# Antibody Fv design against a peptidylprolyl isomerase

The target is a peptidylprolyl isomerase from Mesangiospermae, possibly a single domain of it.

Target sequence: MGISPLMVMWLVAIHYYGRLAAKQGWRFDSTYDHKDETGEPIPFSFILGSGKVISGIESAVRSMKVGGLRRVIIPPSQGYQNTSQEPLPPNYFDRQRLFTTIFNPTRLANGEGATLGTVIFDIELVSLRHL

Starting Fv, numbered sequentially along each chain: VH: EVKLHQSGAELVNPGASVKISCKAPGYTSDADFIEWVKQRPGHGLEWIGEIFTGDSGTNYNEKFKDKATFTADTSSNTAYMQLSSLTSDDSAVYYCAKGFFSYWGQGTTVTVSS VL: DIELTQSPSSMYASLGERVTITCKASQDIKNYLNWFQQKPGKSPKTLIYHANKLADGVPSRFSGSGSGQDYSLIISSLEFEDMGIYYCLQTDKYPLTFGGGTKLELK

In silico complex, binder last:
């Protein structure tokens, strides 16, 4: 026994479609490509406020209702700050291309624009559950 | 042609550690993933893991998570792999690679004496 | 882990011959497969990425094909410099895994 004081925590599940603003809108990940044994898409789940998910997604979810759909344009400051922040594409190629694009200061300096690190998420709030 | 330069061959005692360096050319500043690969005679190639030089974030093959430790020094464009608690099974050629495996180091032979 | 089974483990071929090397994955890897060539005492060299895309500087006699679980590397007309060991690598899921290799020798 040794239970910390309980906090009110929300378990969030979303579907998403994530694209770079750069690379002509290349889709780097989508929950609709993550399927279970029956072929059903697996939603992405996280605890709101855990700090493991990019802050742009957390901000968007806080303003959504279950069943809602929203396109979020996430500036670099609210996007991926490191390679451990979720959601992460599951395969090697997509991770490599994502992070070598958004952490590339030489390409920003070469006029590829302020949008180089900007990500775009289409988010569906699937469920919201009090823990 | 971009080539990676690895540190030289190592002959070490069982139980020791070794640190292998992998240096990229100094004219690139872009962050990249550095892959580490093991090759033993008769055992082909094994992926050890990777490090992203932009944040030093690592991803290890579970087989090697207690054997290998990756670090990177962006100011010198050099990545490192430390192998610990060496045994004869660690005797191999170790490669680094970058750019989606487009560029490879020349390999570093590690020999663990019996 | 995804297993890659290469066939054959070794083979002999004549100059000018068409050579086919296969790589079978234990599950669908969605064309996330690379091919490498390794000559004795040298590092691997990337030939093909994403199943069928030719790497820069690789001669056009090399090509890749396949999908799902079954992939092939093809050398349309074997040259002396093509001898060595060929490996496939899947990049669909971590950990990355290599095939066991195919040794190609001149007949």

All structures and binding outcomes here are computed predictions, and none has been measured experimentally.

## Step 1: light T91V

Light T91V, in CDR-L3, leaves predicted binding about the same, so the starting design remains the running best. Valine lies against target Y92 as threonine does and keeps the hydrogen bond between their backbones. The two side chains have nearly the same branched shape, which suggests that the hydroxyl matters little here.

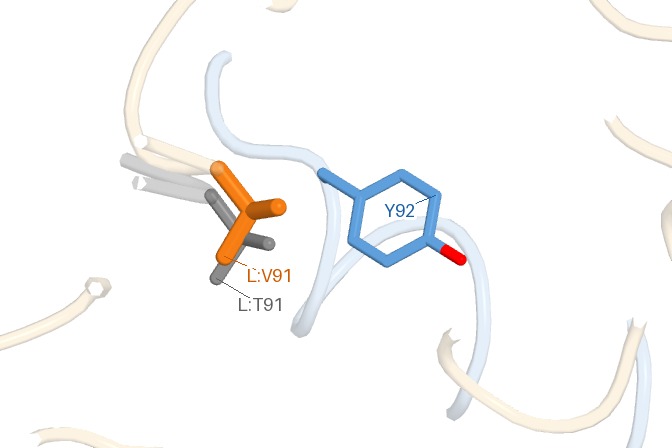
Light T91V beside target Y92, with the old side chain in gray, the new one in orange and target residues in blue. Dashes in these pictures mark polar contacts in a single prediction; the text goes by what most predictions agree on, which may be fewer bonds.

## Step 2: heavy G54F and light Y32N

With heavy G54F and light Y32N together, the design is predicted to bind more tightly and becomes the running best. In CDR-H2, glycine makes no lasting contact, whereas phenylalanine reaches a nonpolar patch of target F103, P105 and L108. In CDR-L1, light 32 trades packing against target N91 and F93 for a hydrogen bond to N91.

Heavy A31 also gains contact with target P105, and heavy F52 with target T100, while heavy D55 loses its packing against target N82. Covering the nonpolar patch is a plausible benefit, but this step cannot divide the credit between the mutations.

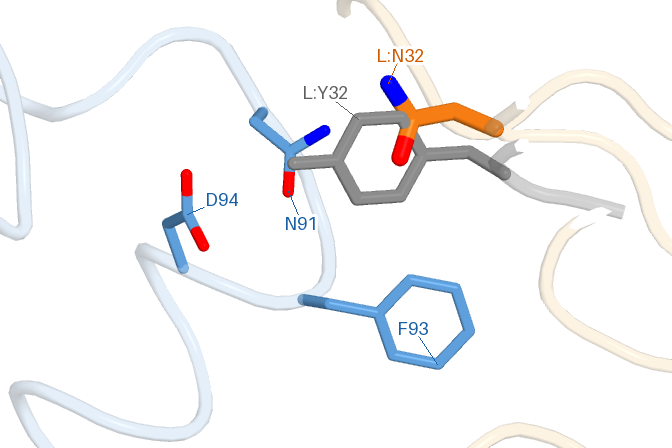
Light Y32N with target N91, F93 and D94.

## Step 3: heavy D30G/F52Y

Heavy D30G/F52Y scores about level with the running best and is not kept. D30, in CDR-H1, only grazes target N104, P105 and T106, and glycine just brushes P105. At CDR-H2 position 52, tyrosine stays against target T83, T100 and F103, loses F99 and adds a hydrogen bond to the F103 backbone. That bond may offset the lost packing, though the paired mutation leaves this uncertain.

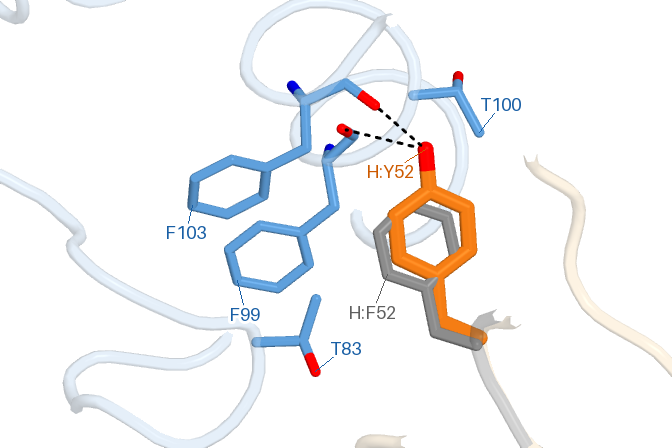
Heavy F52Y among target T83, F99, T100 and F103.

## Step 4: heavy S29E

Predicted binding hardly moves with heavy S29E, and the running best stands. The CDR-H1 serine hydrogen-bonds to target T106, while glutamate finds no consistent partner. Heavy D55 meanwhile regains contact with target N82. The bond to T106 appears dispensable, perhaps because water can satisfy polar groups at the edge of an interface.

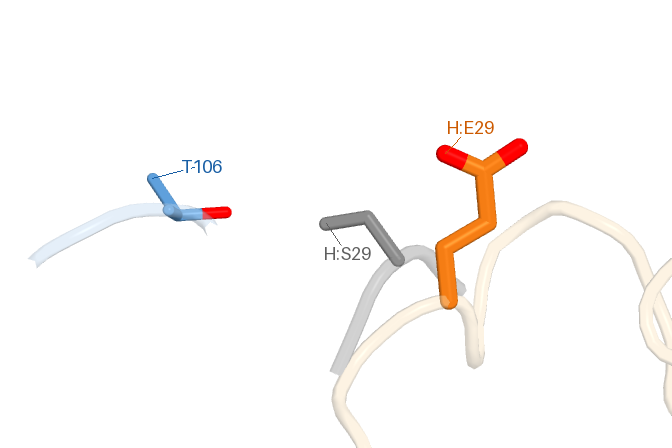
Heavy S29E near target T106.

## Step 5: heavy A31R

Heavy A31R is inferior by the score and is dropped. Alanine in CDR-H1 rests against target P105, and arginine extends that contact to L108. Heavy D55 again picks up target N82, but heavy F54 loses target P105 and heavy F33 loses target T100. The long, charged side chain probably competes with F54 for a surface better suited to a nonpolar ring.

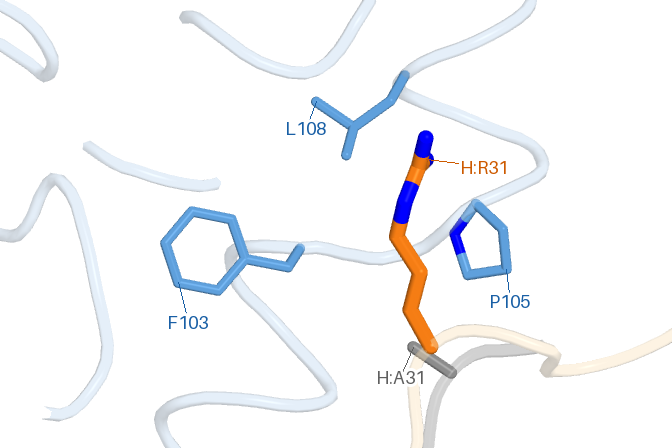
Heavy A31R with target F103, P105 and L108.

## Step 6: heavy F52W

The heavy F52W variant is predicted to bind far more weakly than the running best and is set aside. Tryptophan keeps target T83, F99 and T100 but loses F103. Heavy A31 and F54 both come away from target P105, and heavy F33 from target T100. Since tyrosine is tolerated in step 3, the likely limit is size: a single ring fits, while a fused pair unsettles its neighbors.

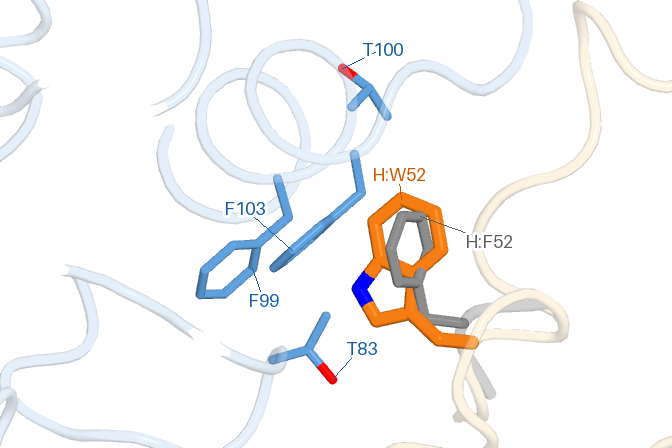
Heavy F52W with target T83, F99, T100 and F103.

## Step 7: heavy F100G

Heavy F100G is predicted to boost binding and gives a new running best. The CDR-H3 phenylalanine presses against target Y92, F93 and Q96, all helical residues, which glycine only skims. The one contact gained is between heavy D55 and target N82.

These contacts do not readily explain the improvement. The ring may crowd the helix, or glycine may allow a more favorable loop conformation.

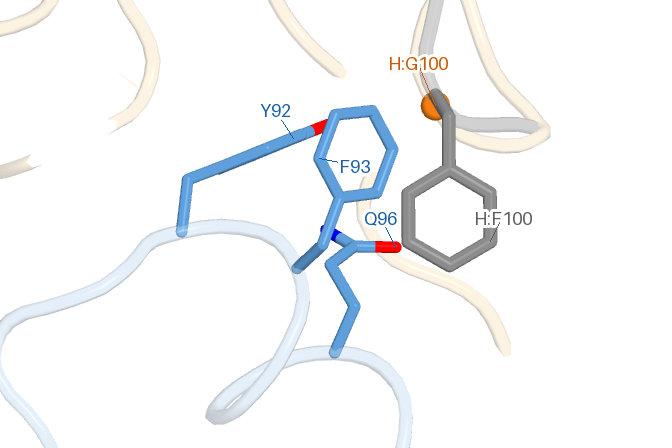
Heavy F100G facing target Y92, F93 and Q96.

## Step 8: light Y94Q

Light Y94Q is far inferior by the score and is discarded. In the running best, this CDR-L3 tyrosine lies against target Y92 and R95, where a flat ring suits both an aromatic and an arginine neighbor. The glutamine variant yields no reliable model of the complex, so its contacts cannot be described. The ring is probably important for seating the loop.

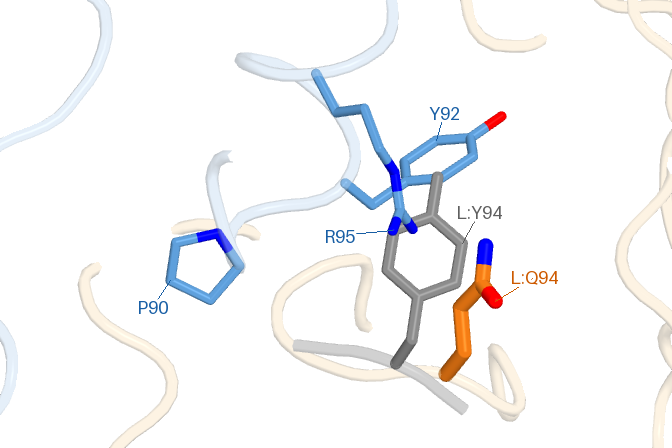
Light Y94Q with target P90, Y92 and R95.

## Step 9: heavy A31D

A large drop in predicted binding follows heavy A31D, so alanine stays. Aspartate still touches target P105, but heavy F54 loses that residue, just as it does with A31R. Opposite charges both do harm, which suggests that this spot needs a small, uncharged side chain that leaves room for F54. Aspartate may also be costly to strip of water beside proline.

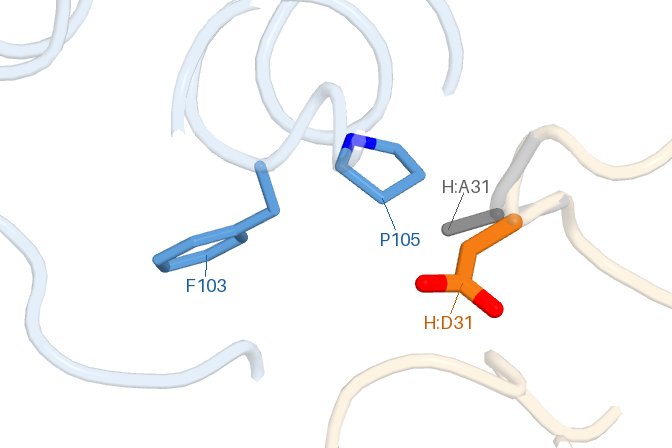
Heavy A31D beside target F103 and P105.

## Step 10: light N34V/L96F

Light N34V/L96F is predicted to diminish binding, and neither mutation is kept. Valine in CDR-L1 makes firmer contact with target F93 than asparagine does, and phenylalanine in CDR-L3 meets target Y92 as leucine does. However, light T91 loses its backbone hydrogen bond with target Y92 and its contact with F93, and light Y94 also parts from Y92. Extra bulk at position 96 may displace CDR-L3, but either mutation could be responsible.

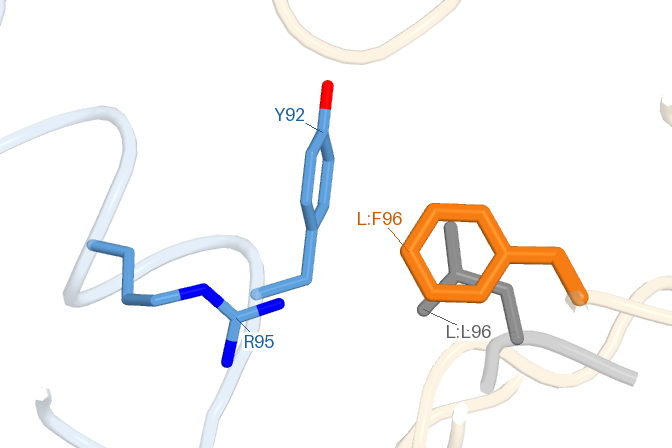
Light L96F with target Y92 and R95.

## Step 11: light T91Y

With light T91Y, the design is predicted to bind more weakly, and the running best is unchanged. Tyrosine retains both the backbone hydrogen bond with target Y92 and the packing against Y92 and F93, so the contacts do not account for the decline. Given the neutral result with valine, a large ring may simply be harder to accommodate than a compact, branched side chain.

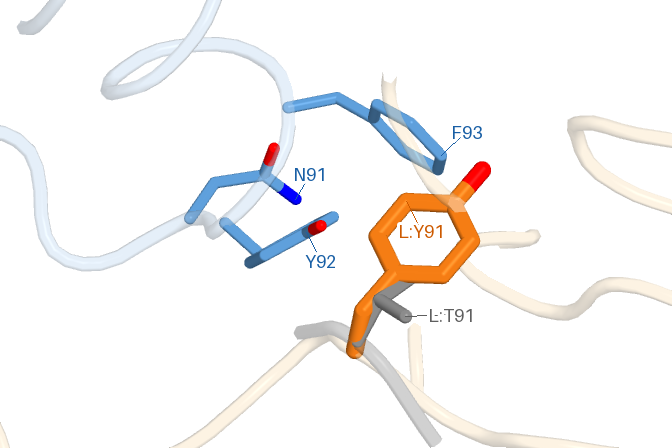
Light T91Y with target N91, Y92 and F93.

## Step 12: light T91N

Light T91N is inferior by the score and is not carried forward. Asparagine still touches target Y92 but loses the backbone bond to it and the contact with target F93. Light D92 gains a hydrogen bond to target N91 as light N32 loses its own, and heavy F101 separates from target Y92. Taken together, the variants at light 91 suggest that the β-branched shape shared by threonine and valine helps hold the backbone in place.

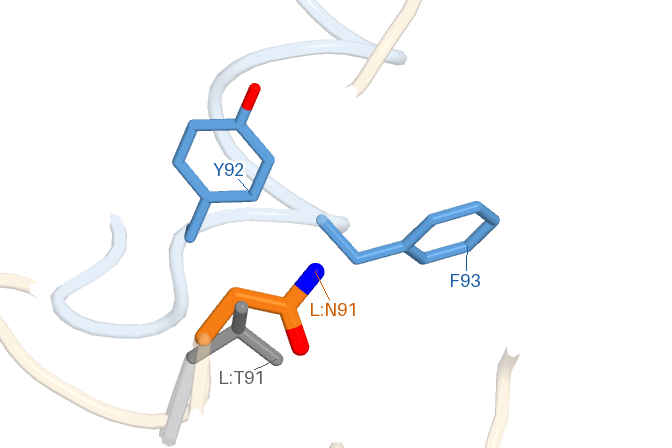
Light T91N beside target Y92 and F93.

## Step 13: heavy D55S

Predicted binding weakens with heavy D55S, so aspartate is retained. In CDR-H2, D55 nestles against the target loop at N82 and T83 and hydrogen-bonds to both the backbone and the side chain of T83. Serine makes only glancing contact with T83. It probably lacks the reach and the paired acceptor oxygens that let a carboxylate hold this loop.

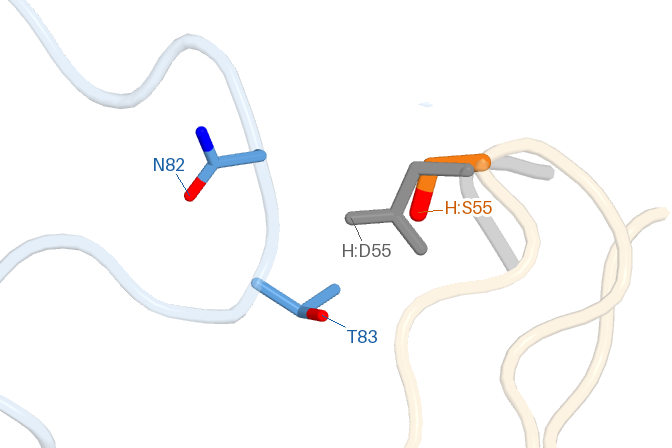
Heavy D55S with target N82 and T83.

## Step 14: light N32D

The light N32D variant is superior by the score and takes over as the running best. Aspartate hydrogen-bonds to target N91, as asparagine does, so the contacts alone do not explain the gain. The two are nearly identical in size, and the charged carboxylate may be a better hydrogen-bond acceptor for the target's asparagine.

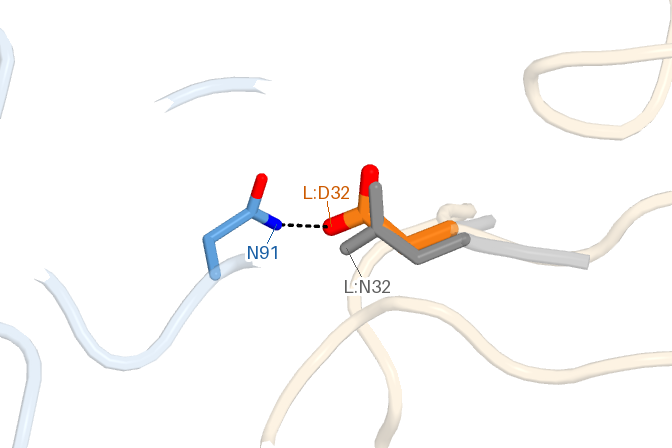
Light N32D beside target N91.

## Step 15: heavy D32Y/E35I

Heavy D32Y/E35I is predicted to diminish binding sharply and is rejected. Both positions are in CDR-H1. Heavy D32 sits at the fringe of target Q96 and T100, and tyrosine only grazes T100. Heavy E35 lies against target Y92 and hydrogen-bonds to it, whereas isoleucine cannot make that bond and merely brushes Y92 and Q96.

Heavy E50 takes over the bonding and packing with target Y92, and light N34 gains target F93. Yet heavy D55 loses its packing with target N82 and T83, and light K93 loses target P90. Replacing the glutamate may shift the whole Fv, although the role of D32Y cannot be separated.

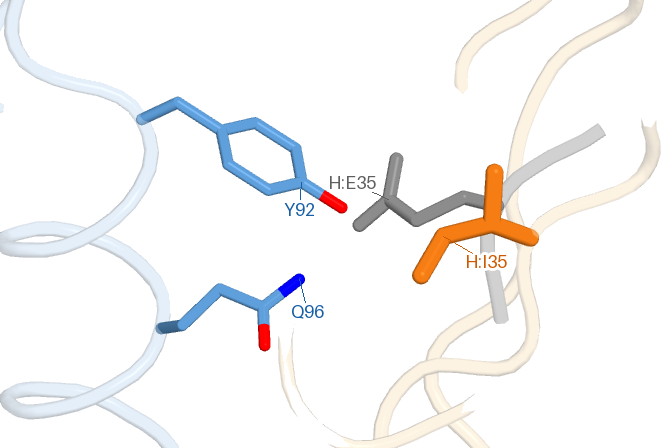
Heavy E35I with target Y92 and Q96.

## Step 16: heavy F54T

Heavy F54T is predicted to bind more weakly, so phenylalanine stays. Threonine keeps no stable hold on the target F103, P105 and L108 patch, and heavy F52 loses target T100. Like the original glycine, it seems too small to reach the patch. This single mutation supports a contribution from F54 to the gain in step 2.

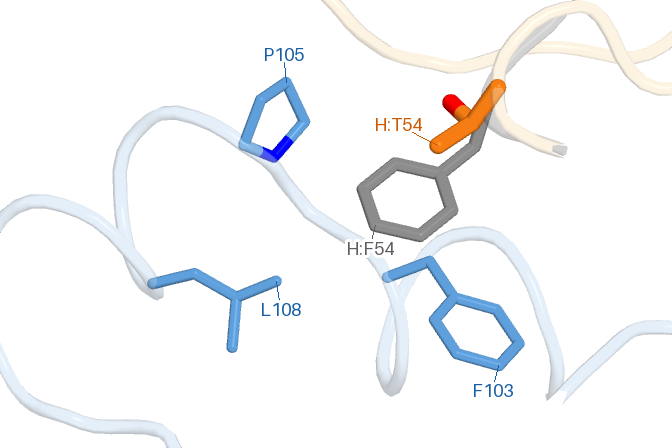
Heavy F54T with target F103, P105 and L108.

## The final design

The best design overall comes from step 14 and carries heavy G54F/F100G and light Y32D, the last reached by way of asparagine. It is predicted to bind far more tightly than the starting Fv, and its interface is modelled with confidence.

Final sequence: VH: EVKLHQSGAELVNPGASVKISCKAPGYTSDADFIEWVKQRPGHGLEWIGEIFTFDSGTNYNEKFKDKATFTADTSSNTAYMQLSSLTSDDSAVYYCAKGGFSYWGQGTTVTVSS VL: DIELTQSPSSMYASLGERVTITCKASQDIKNDLNWFQQKPGKSPKTLIYHANKLADGVPSRFSGSGSGQDYSLIISSLEFEDMGIYYCLQTDKYPLTFGGGTKLELK

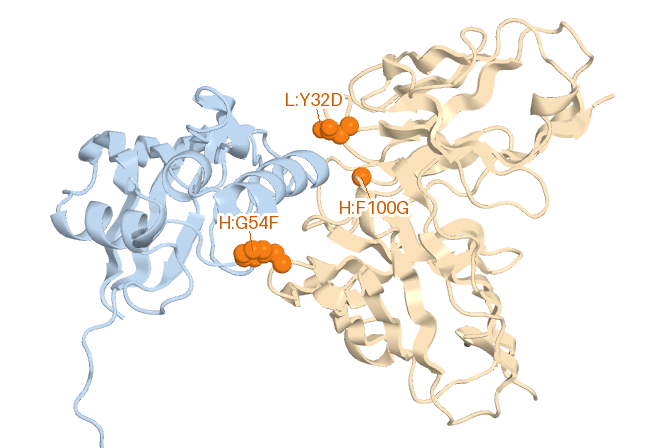
The final complex, with the target in pale blue, the binder in pale orange and side chains that differ from the start as orange spheres.

## What this target wants from a binder

The predictions favor a close fit around target Y92, which is surrounded by heavy E35 and F101 and light T91, Y94 and L96. CDR-L3 also makes backbone hydrogen bonds along target P90, N91 and Y92. The preferred residues are an aromatic at light 94, a compact β-branched side chain at light 91, aspartate at light 32 for target N91, and glycine over phenylalanine at heavy 100. Heavy E35 and light L96 are best left in place, though the evidence for each comes from a paired mutation.

Along target F99, T100, F103, P105 and L108, the predictions favor single aromatic rings at heavy 52 and 54, with a small alanine at heavy 31. Heavy F33 covers target Q96 and F99 but is untested. The target N82 and T83 loop prefers aspartate to serine at heavy 55, while heavy 29 and 30 appear tolerant.

The changes to avoid are charge at heavy 31, tryptophan at heavy 52, a small residue at heavy 54, tyrosine or asparagine at light 91, and loss of the ring at light 94. Added bulk is predicted to help where it covers open nonpolar surface, and to hurt where it displaces a neighbor that is already well placed.